# Side-chain changes in a minibinder against a TcpQ domain-containing protein

The target is a TcpQ domain-containing protein from Xanthomonadaceae.

Target sequence: MNHFAAAPEVIPLQQAYLFQASPADGTLKNMLSRWARDSRMSLSYLHSNDYTLYAPVADIHTTNLQAAVSALTDAYAQQGVSITADGSQIVVRAATAASAELED

Starting binder sequence: SEAEFRELFEREFGEDLEEAEELFLQGKIEKMKKKFEEIFKKAEERFADDKNLANRFIQSIKFPYDWYIRQHLLQ

A model of the two together, with the target as the first chain:
Amino acid sequence: MNHFAAAPEVIPLQQAYLFQASPADGTLKNMLSRWARDSRMSLSYLHSNDYTLYAPVADIHTTNLQAAVSALTDAYAQQGVSITADGSQIVVRAATAASAELED
Amino acid sequence: SEAEFRELFEREFGEDLEEAEELFLQGKIEKMKKKFEEIFKKAEERFADDKNLANRFIQSIKFPYDWYIRQHLLQ
Repeated sequence: MNHFAAAPEVIPLQQAYLFQASPADGTLKNMLSRWARDSRMSLSYLHSNDYTLYAPVADIHTTNLQAAVSALTDAYAQQGVSITADGSQIVVRAATAASAELED
Repeated sequence: SEAEFRELFEREFGEDLEEAEELFLQGKIEKMKKKFEEIFKKAEERFADDKNLANRFIQSIKFPYDWYIRQHLLQ
């Protein structure tokens, strides 16, 4: 055999979008606007505040949108931010602390 | 307020962070790390009398640092 014995390189049938922050984003709202635009989704930013990106956000690196928004909700939970997504939009809301904690 | 924090962060650290980014883009990773050490020290000294505020700035500075390190290790 004249090549790797390992499995062939996997090339996705569709290019997967990588959800990650970038220093150029600057804020949570700007980053989510970029994620929505690049994924052909809409952003409903219904929280009254925007937030600086900070250390835990740098660890987000995934092609799974649900994992990304869950990690962001965890990162901003103390600020009362809840982030959800479906196939068409990302929604940012004020979190209800008791309900958000019980649902997890 | 969050707007006041963002304005102060940019005013205090914006130029330093741009310099660090330039070092990263030039592939000068060790110089970039040294620049970030200076920025972290500046934040600790500038806000020494308010540990919560100092930590907020440190976490916001740490975000691009951790991102640049991750990109470097992935190469």

All structures and changes in binding reported here are computed predictions, not measurements.

## Round 1: Glu2Ile

Glu2Ile is predicted to impair binding relative to the starting sequence, which remains the working design. In the binder's first helix, Glu2 lies against target Tyr51. Isoleucine could in principle cover an aromatic ring, but the variant has no reliably modelled binding position. The longer, charged glutamate may suit this spot better than a branched hydrocarbon.

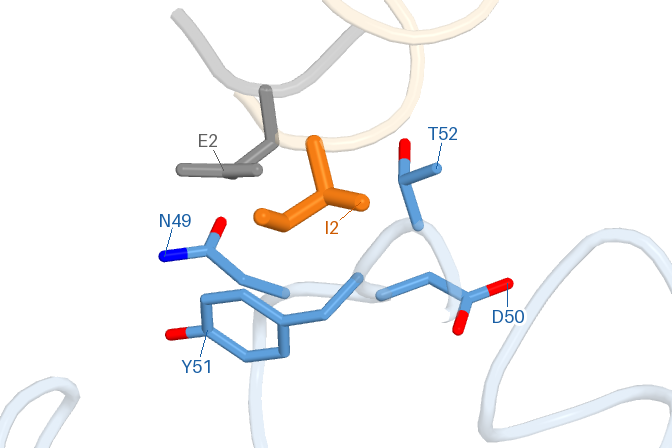
Glu2Ile, laid onto the earlier design's pose near target Asp50, Tyr51 and Thr52, with the old side chain gray, the new one orange and target residues blue. These views use one predicted model apiece and draw its polar contacts as dashes; the text follows the consensus of the predictions, so the two can differ.

## Round 2: Gln59Val+Trp67Leu

Gln59Val+Trp67Leu gives a predicted loss and is dropped. Both positions are in the binder's third helix. Gln59 rests on target Tyr54 and forms a backbone-to-backbone hydrogen bond with target Ala55, while Trp67 covers target Ser22 and Pro23 and hydrogen-bonds to the backbone of target Ala21. The replacements are smaller and nonpolar, and the variant's placement is uncertain, so neither change can be singled out.

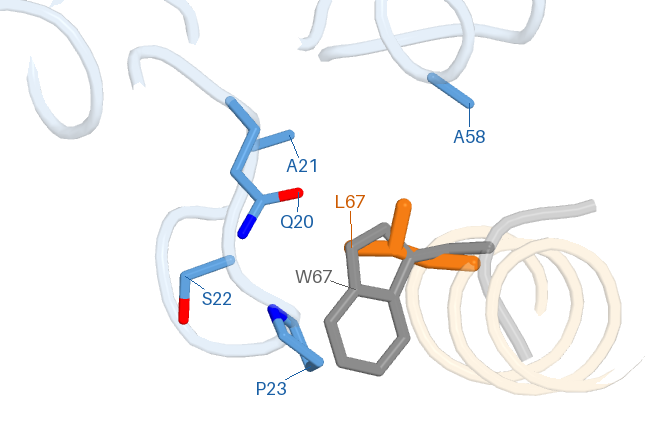
Trp67Leu beside target Ala21, Ser22 and Pro23.

## Round 3: Gln59Ser

With Gln59Ser, predicted binding is weaker, and the working design stays as it is. Serine keeps a polar group but offers less surface to target Tyr54 than glutamine does. That may matter in this background, although the complex is too uncertain to show which contacts survive.

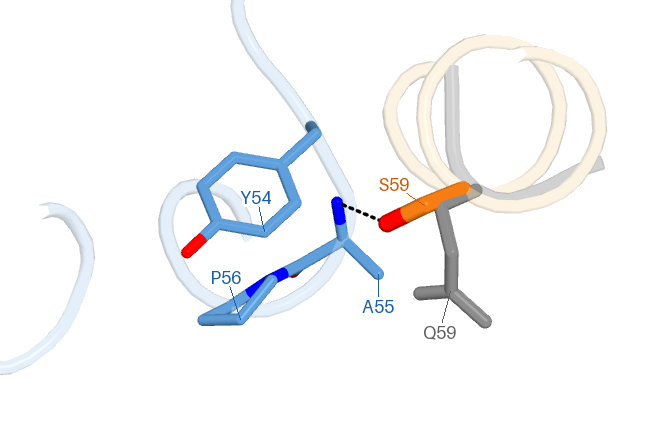
Gln59Ser beside target Tyr54, Ala55 and Pro56.

## Round 4: Trp67Phe

Trp67Phe is predicted to improve binding and enters the working design. Phenylalanine lacks the indole NH, so the hydrogen bond to the backbone of target Ala21 disappears, but the ring still lies on target Ser22 and Pro23. Binder Gln59 also gains contact with target Ala55. The hydrogen bond appears dispensable, and the smaller ring may let the helix settle more closely against the target.

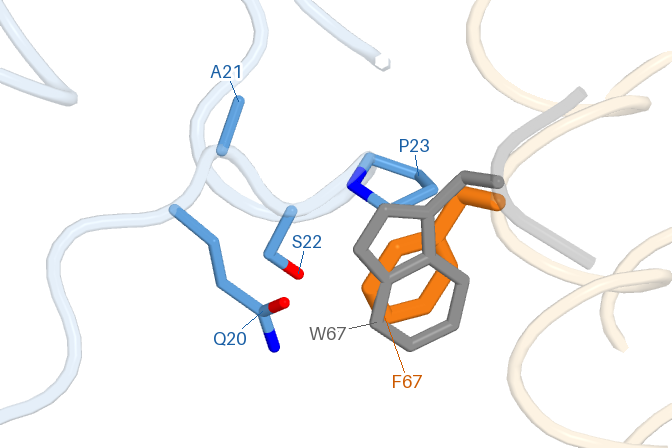
Trp67Phe beside target Gln20, Ala21, Ser22 and Pro23.

## Round 5: Phe63Ile

Phe63Ile causes a large predicted loss and is not kept. Binder Phe63 sits at the centre of the interface, reaching target Ala21, Ser22 and Pro23 on one side and target Leu53, Tyr54, Val57 and Ala58 on the other. With isoleucine, no dependable binding arrangement emerges. Hydrophobicity alone seems insufficient here, probably because a short, branched side chain cannot fill the space that the flat ring occupies.

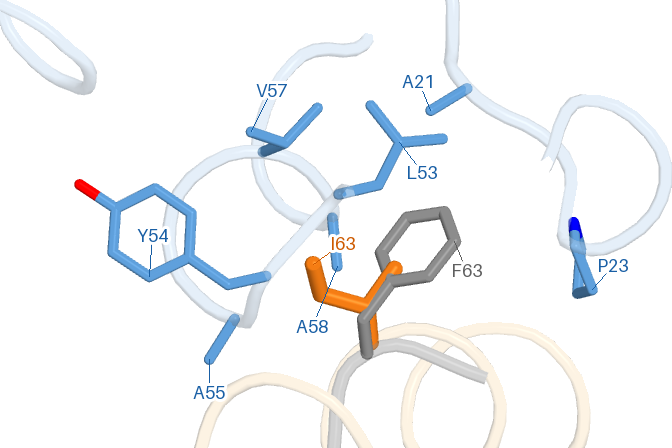
Phe63Ile, laid onto the earlier design's pose among target Ala21, Pro23, Leu53, Tyr54, Val57 and Ala58.

## Round 6: Gln59Ser+Ser60Val

The Gln59Ser+Ser60Val variant is predicted to bind more tightly and becomes the working design. Binder Ser59 keeps the contact with target Tyr54 and the backbone-to-backbone bond with target Ala55, and trades glutamine's packing on Ala55 for a further hydrogen bond to that residue's backbone. Binder Ser60 only grazes target Thr52, Leu53 and Tyr54, whereas valine sits against Thr52, whose methyl group offers a nonpolar partner.

Gln59Ser alone gave a predicted loss in round 3, so its value seems to depend on context. Val60 may make the difference, but it is not tested alone, and Phe67 has also entered the binder since then.

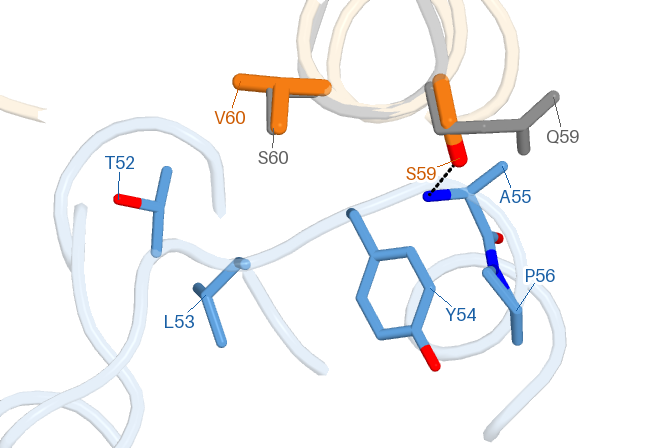
Gln59Ser+Ser60Val beside target Thr52, Leu53, Tyr54 and Ala55.

## Round 7: Arg70Glu

Arg70Glu is predicted to impair binding, so arginine stays. Near the end of the third helix, binder Arg70 lies against target His61 in the working design. In the starting complex it formed a salt bridge with target Asp59 and a hydrogen bond to the backbone of target Ala58. Glutamate makes a hydrogen bond to His61, but this may not repay the loss of arginine's reach and the placement of a negative charge near Asp59.

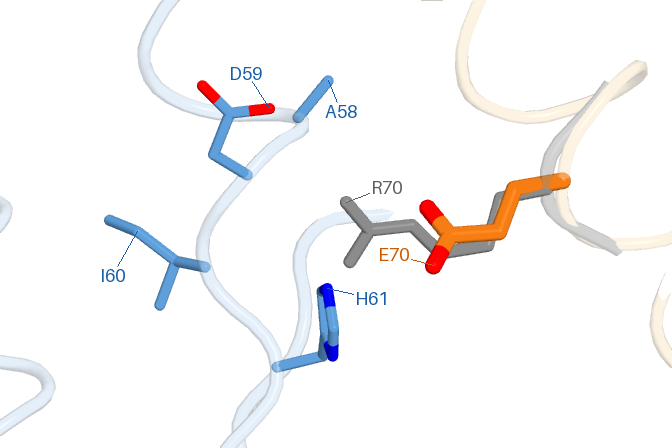
Arg70Glu beside target Ala58, Asp59, Ile60 and His61.

## Round 8: Ser59Arg+Pro64Gln+Phe67Leu

Predicted binding is much weaker with Ser59Arg+Pro64Gln+Phe67Leu, and the set is discarded. A long cation replaces the binder's small hydrogen-bonding residue at target Ala55, a polar amide replaces the proline on target Pro23, and leucine replaces the ring that spans the target loop from Gln20 to Pro23. The variant cannot be placed with confidence, and the cost cannot be divided among the changes.

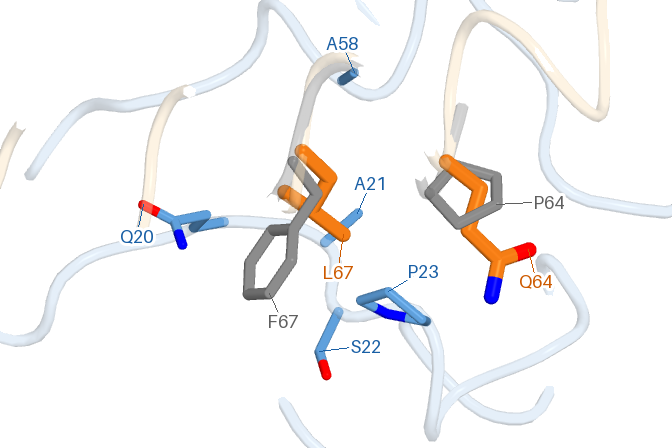
Pro64Gln+Phe67Leu, laid onto the earlier design's pose near target Gln20, Ala21, Ser22 and Pro23.

## Round 9: Glu2Pro

Glu2Pro produces a large predicted loss and is not carried forward. Proline is often tolerated at the start of a helix, but its compact, rigid ring may be unable to reproduce the contact between binder Glu2 and target Tyr51. As with isoleucine, the binding position becomes uncertain, leaving the cause unresolved.

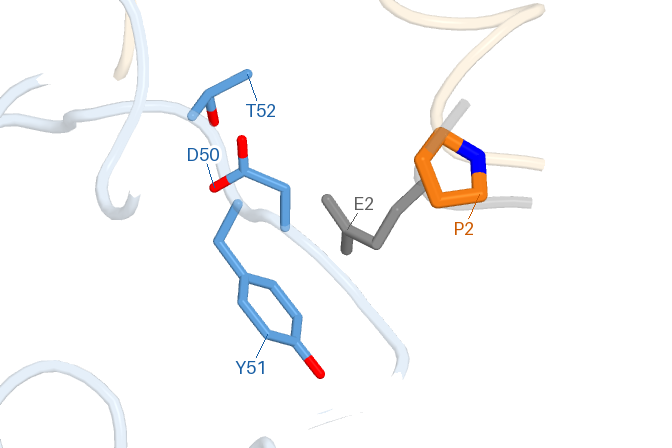
Glu2Pro beside target Asp50, Tyr51 and Thr52.

## Round 10: Ser59Tyr

The Ser59Tyr variant is predicted to bind more weakly, and serine is retained. Tyrosine preserves the packing on target Tyr54 and the backbone-to-backbone bond with target Ala55, and binder Arg6 picks up contact with target Thr52. Serine's additional hydrogen bond to the Ala55 backbone is lost, however. In this background, a hydroxyl held close to the helix appears more useful than one at the tip of a bulky ring.

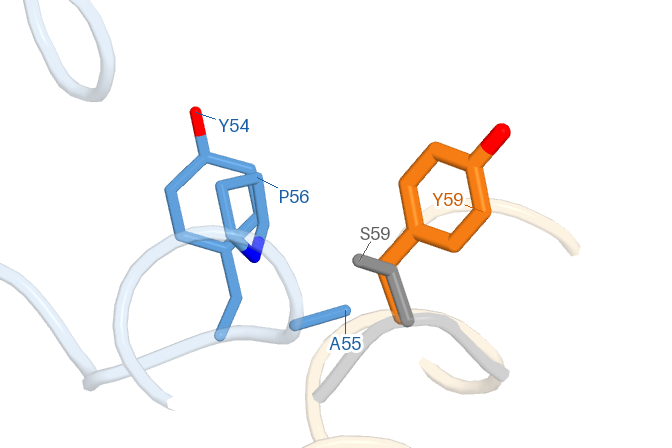
Ser59Tyr beside target Tyr54, Ala55 and Pro56.

## Round 11: Glu2Arg+Phe5Val+Arg70Tyr

Glu2Arg+Phe5Val+Arg70Tyr is predicted to impair binding severely and is set aside. It reverses the binder's charge beside target Tyr51, shrinks a ring that by now only brushes target Thr52, and removes the cation beside target His61. No reliable complex results. Both ends of the interface are altered together, so the responsible change is unknown.

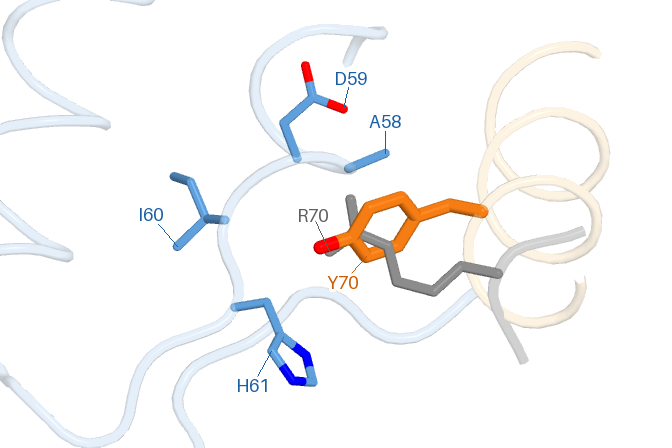
Arg70Tyr beside target Ala58, Asp59, Ile60 and His61.

## Round 12: Pro64Val+Phe67His

A large predicted loss follows Pro64Val+Phe67His, leaving the working design unchanged. Binder Pro64 and Phe67 both touch target Pro23, and Phe67 extends along the same loop to target Gln20. Valine branches close to the backbone and histidine is more polar than phenylalanine, so either could cover this loop less well. The variant's position is too uncertain to distinguish these possibilities.

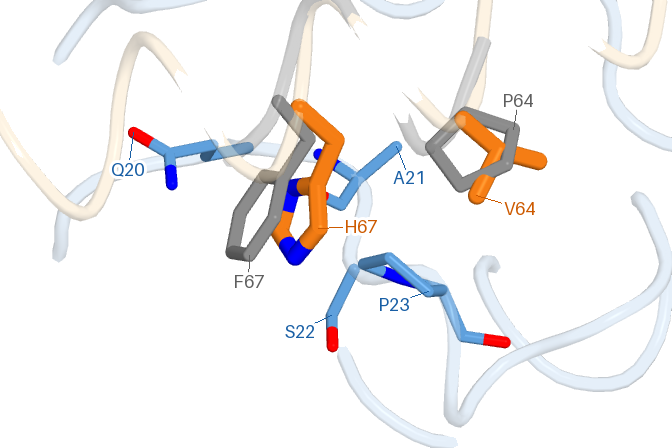
Pro64Val+Phe67His, laid onto the earlier design's pose near target Gln20, Ala21, Ser22 and Pro23.

## Round 13: Glu2Lys+Arg70Glu

With Glu2Lys+Arg70Glu, predicted binding is far weaker, and neither change is kept. The pair reverses the binder's charges next to target Tyr51 and His61, and the model finds no convincing placement. Arg70Glu alone gave a smaller predicted loss on the same working design, which suggests that Lys2 adds a penalty, even though it brings a positive charge near target Asp50.

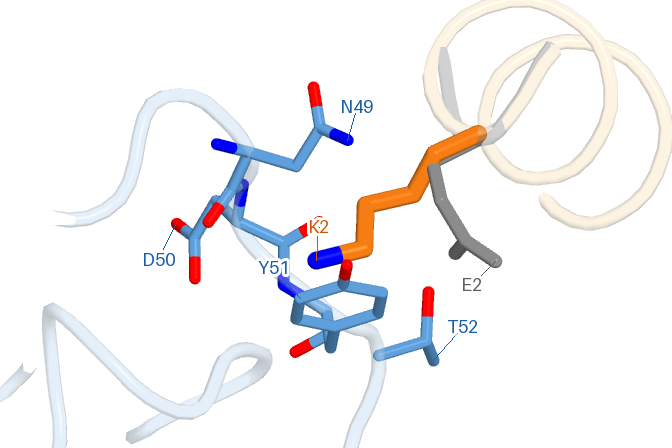
Glu2Lys, laid onto the earlier design's pose near target Asp50, Tyr51 and Thr52.

## Round 14: Arg70Ala

Arg70Ala brings a large predicted loss, so Arg70 again remains. Alanine gives up the packing on target His61 and makes no lasting contact in its place. It fares worse than glutamate, which still reaches His61. Charge is therefore unlikely to be the whole explanation, and this binder position seems to need a side chain long enough to engage the target.

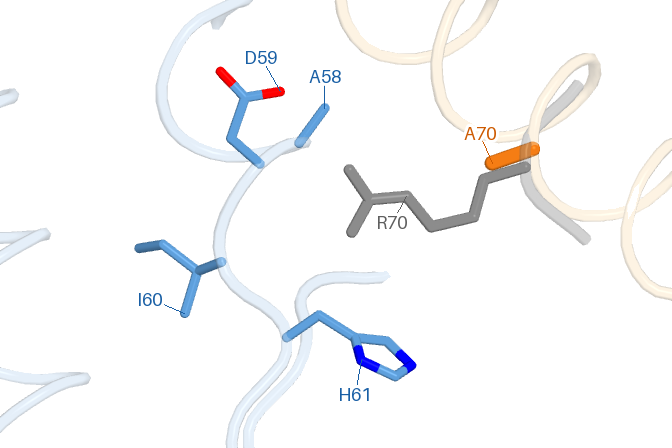
Arg70Ala beside target Ala58, Asp59, Ile60 and His61.

## Round 15: Pro64Phe

Pro64Phe yields a predicted gain and joins the working design. Both side chains touch target Pro23, but phenylalanine offers an aromatic face, a common partner for a proline ring. Removing proline from within the third helix also restores a backbone NH and may make the helix more regular. Binder Tyr68 loses its contact with Pro23, while binder Phe5 and Arg6 gain contact with target Thr52, suggesting a small adjustment across the interface.

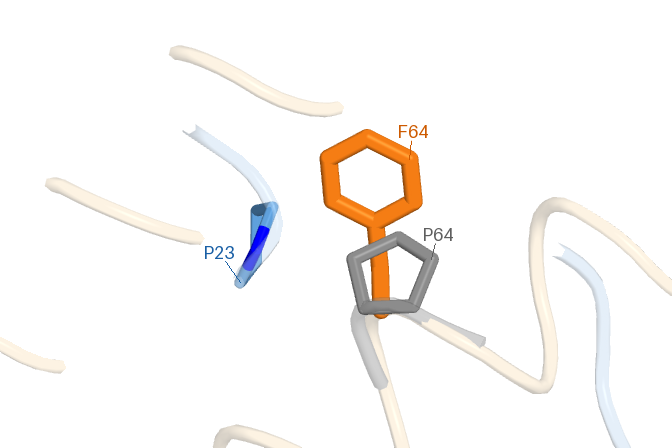
Pro64Phe beside target Pro23.

## Round 16: Phe5Met+Ser59Glu+Arg70Gln

The Phe5Met+Ser59Glu+Arg70Gln variant is predicted to bind much more weakly and is dropped. It replaces the binder's ring on target Thr52 with a flexible chain, its hydroxyl at target Ala55 with a carboxylate, and its arginine at target His61 with a shorter, neutral amide. The complex is not reliably modelled. Earlier single changes make positions 59 and 70 plausible contributors, but nothing here isolates them.

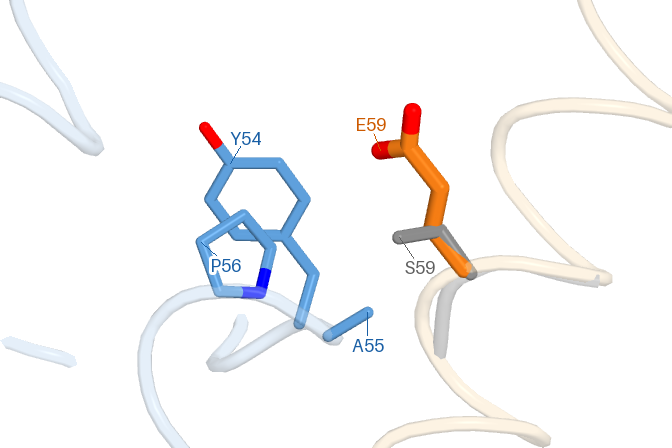
Ser59Glu, laid onto the earlier design's pose near target Tyr54, Ala55 and Pro56.

## Round 17: Asp66Leu+Phe67Leu+Leu73Ala

Asp66Leu+Phe67Leu+Leu73Ala is predicted to improve binding, and all three changes pass into the working design. Binder Asp66 sits close to the like-charged target Asp59. Leucine removes that likely repulsion and packs against target Ala58. Binder Leu67 keeps phenylalanine's contacts with target Ser22 and Pro23 and also reaches target Ala21 and Ala58. Binder Tyr68 returns to Pro23, while binder Phe63 loses touch with Ser22 and Pro23. Position 73 has no persistent target contact before or after.

Charge relief and a more continuous nonpolar surface offer a reasonable explanation, but no change is isolated. Leu67 also appeared in the predicted losses of rounds 2 and 8, so its usefulness may depend on its neighbours.

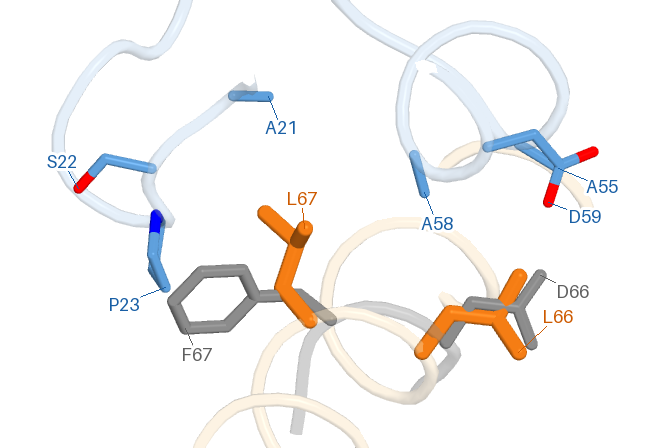
Asp66Leu+Phe67Leu beside target Ala21, Ser22, Pro23, Ala58 and Asp59.

## Round 18: Glu2Trp

Predicted binding is much weaker with Glu2Trp, and glutamate stays. Tryptophan keeps the contact with target Tyr51 and extends to target Thr52, but binder Arg6 loses its hydrogen bond to the backbone of target Asp50. The bulky ring may shift the first helix enough to break that bond, at a cost that the added packing does not offset.

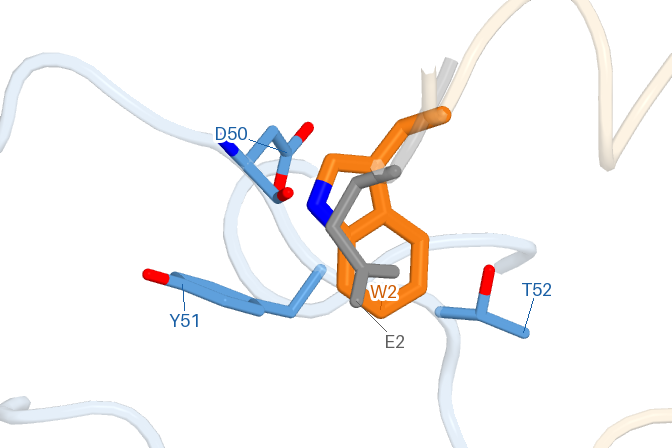
Glu2Trp beside target Asp50, Tyr51 and Thr52.

## Round 19: Lys31Glu+Val60Ala+Phe64His

Lys31Glu+Val60Ala+Phe64His results in a large predicted loss and is not adopted. Position 31, in the binder's second helix, stays clear of the target with either charge. Binder Ala60 only skims target Thr52, Leu53 and Tyr54, where valine sat firmly on Thr52, and binder His64 makes only marginal contact with target Pro23. Binder Arg6 also loses contact with target Thr27. Thinner nonpolar packing is the likely cause, although the individual contributions are unknown.

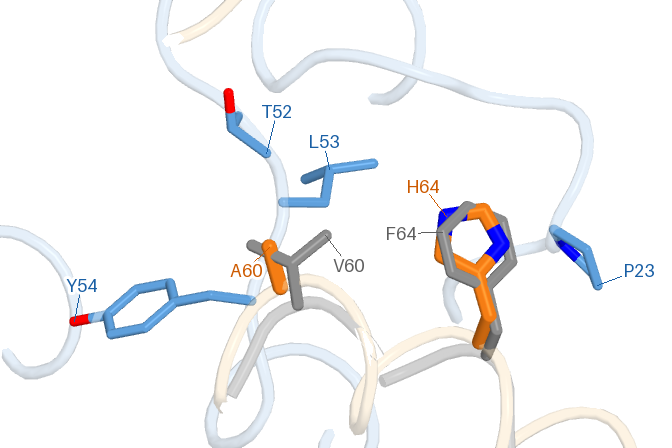
Val60Ala+Phe64His beside target Pro23, Thr52, Leu53 and Tyr54.

## The final design

The best design overall is that of round 17, which differs from the start by Gln59Ser+Ser60Val+Pro64Phe+Asp66Leu+Trp67Leu+Leu73Ala. Its predicted binding is far stronger than that of the starting design, and its interface is modelled with confidence.

Final binder sequence: SEAEFRELFEREFGEDLEEAEELFLQGKIEKMKKKFEEIFKKAEERFADDKNLANRFISVIKFFYLLYIRQHALQ

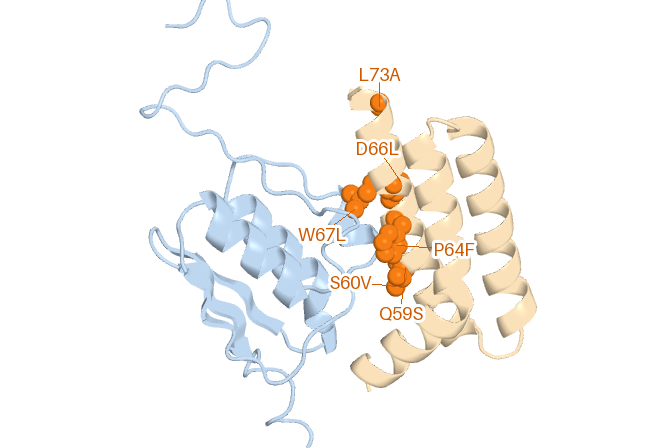
The whole final complex, with the target pale blue, the binder pale orange and the side chains that differ from the start shown as orange spheres.

## What the predictions favor against this target

The predictions favor a largely nonpolar face on the binder's third helix. At its centre, Phe63 places an aromatic ring among target Ala21, Leu53, Tyr54, Val57 and Ala58. Binder Phe64 and Tyr68 cover target Pro23, Leu66 and Leu67 meet target Ala58, and Val60 rests on target Thr52. Position 67 accepts phenylalanine or, with suitable neighbours, leucine, and does not appear to need tryptophan's hydrogen bond.

Polar contacts border this face. Alongside Val60, a small hydroxyl at binder position 59 suits the backbone of target Ala55. Position 70 favors the long, positive arginine, which in the final model hydrogen-bonds to target Gln20 and the Ala58 backbone and lies against target His61. In the first helix, binder Phe5 sits on target Thr52, Arg6 bonds to the backbone of target Asp50, and Glu2 on target Tyr51 is preferred to every replacement tried, for reasons the contacts only partly explain.

The predictions argue against replacing the ring at binder position 63 with a smaller branched side chain, shortening Arg70, or adding bulk at positions 2 and 59. Less directly, they also disfavor acidic residues near target Asp59 and polar side chains over target Pro23.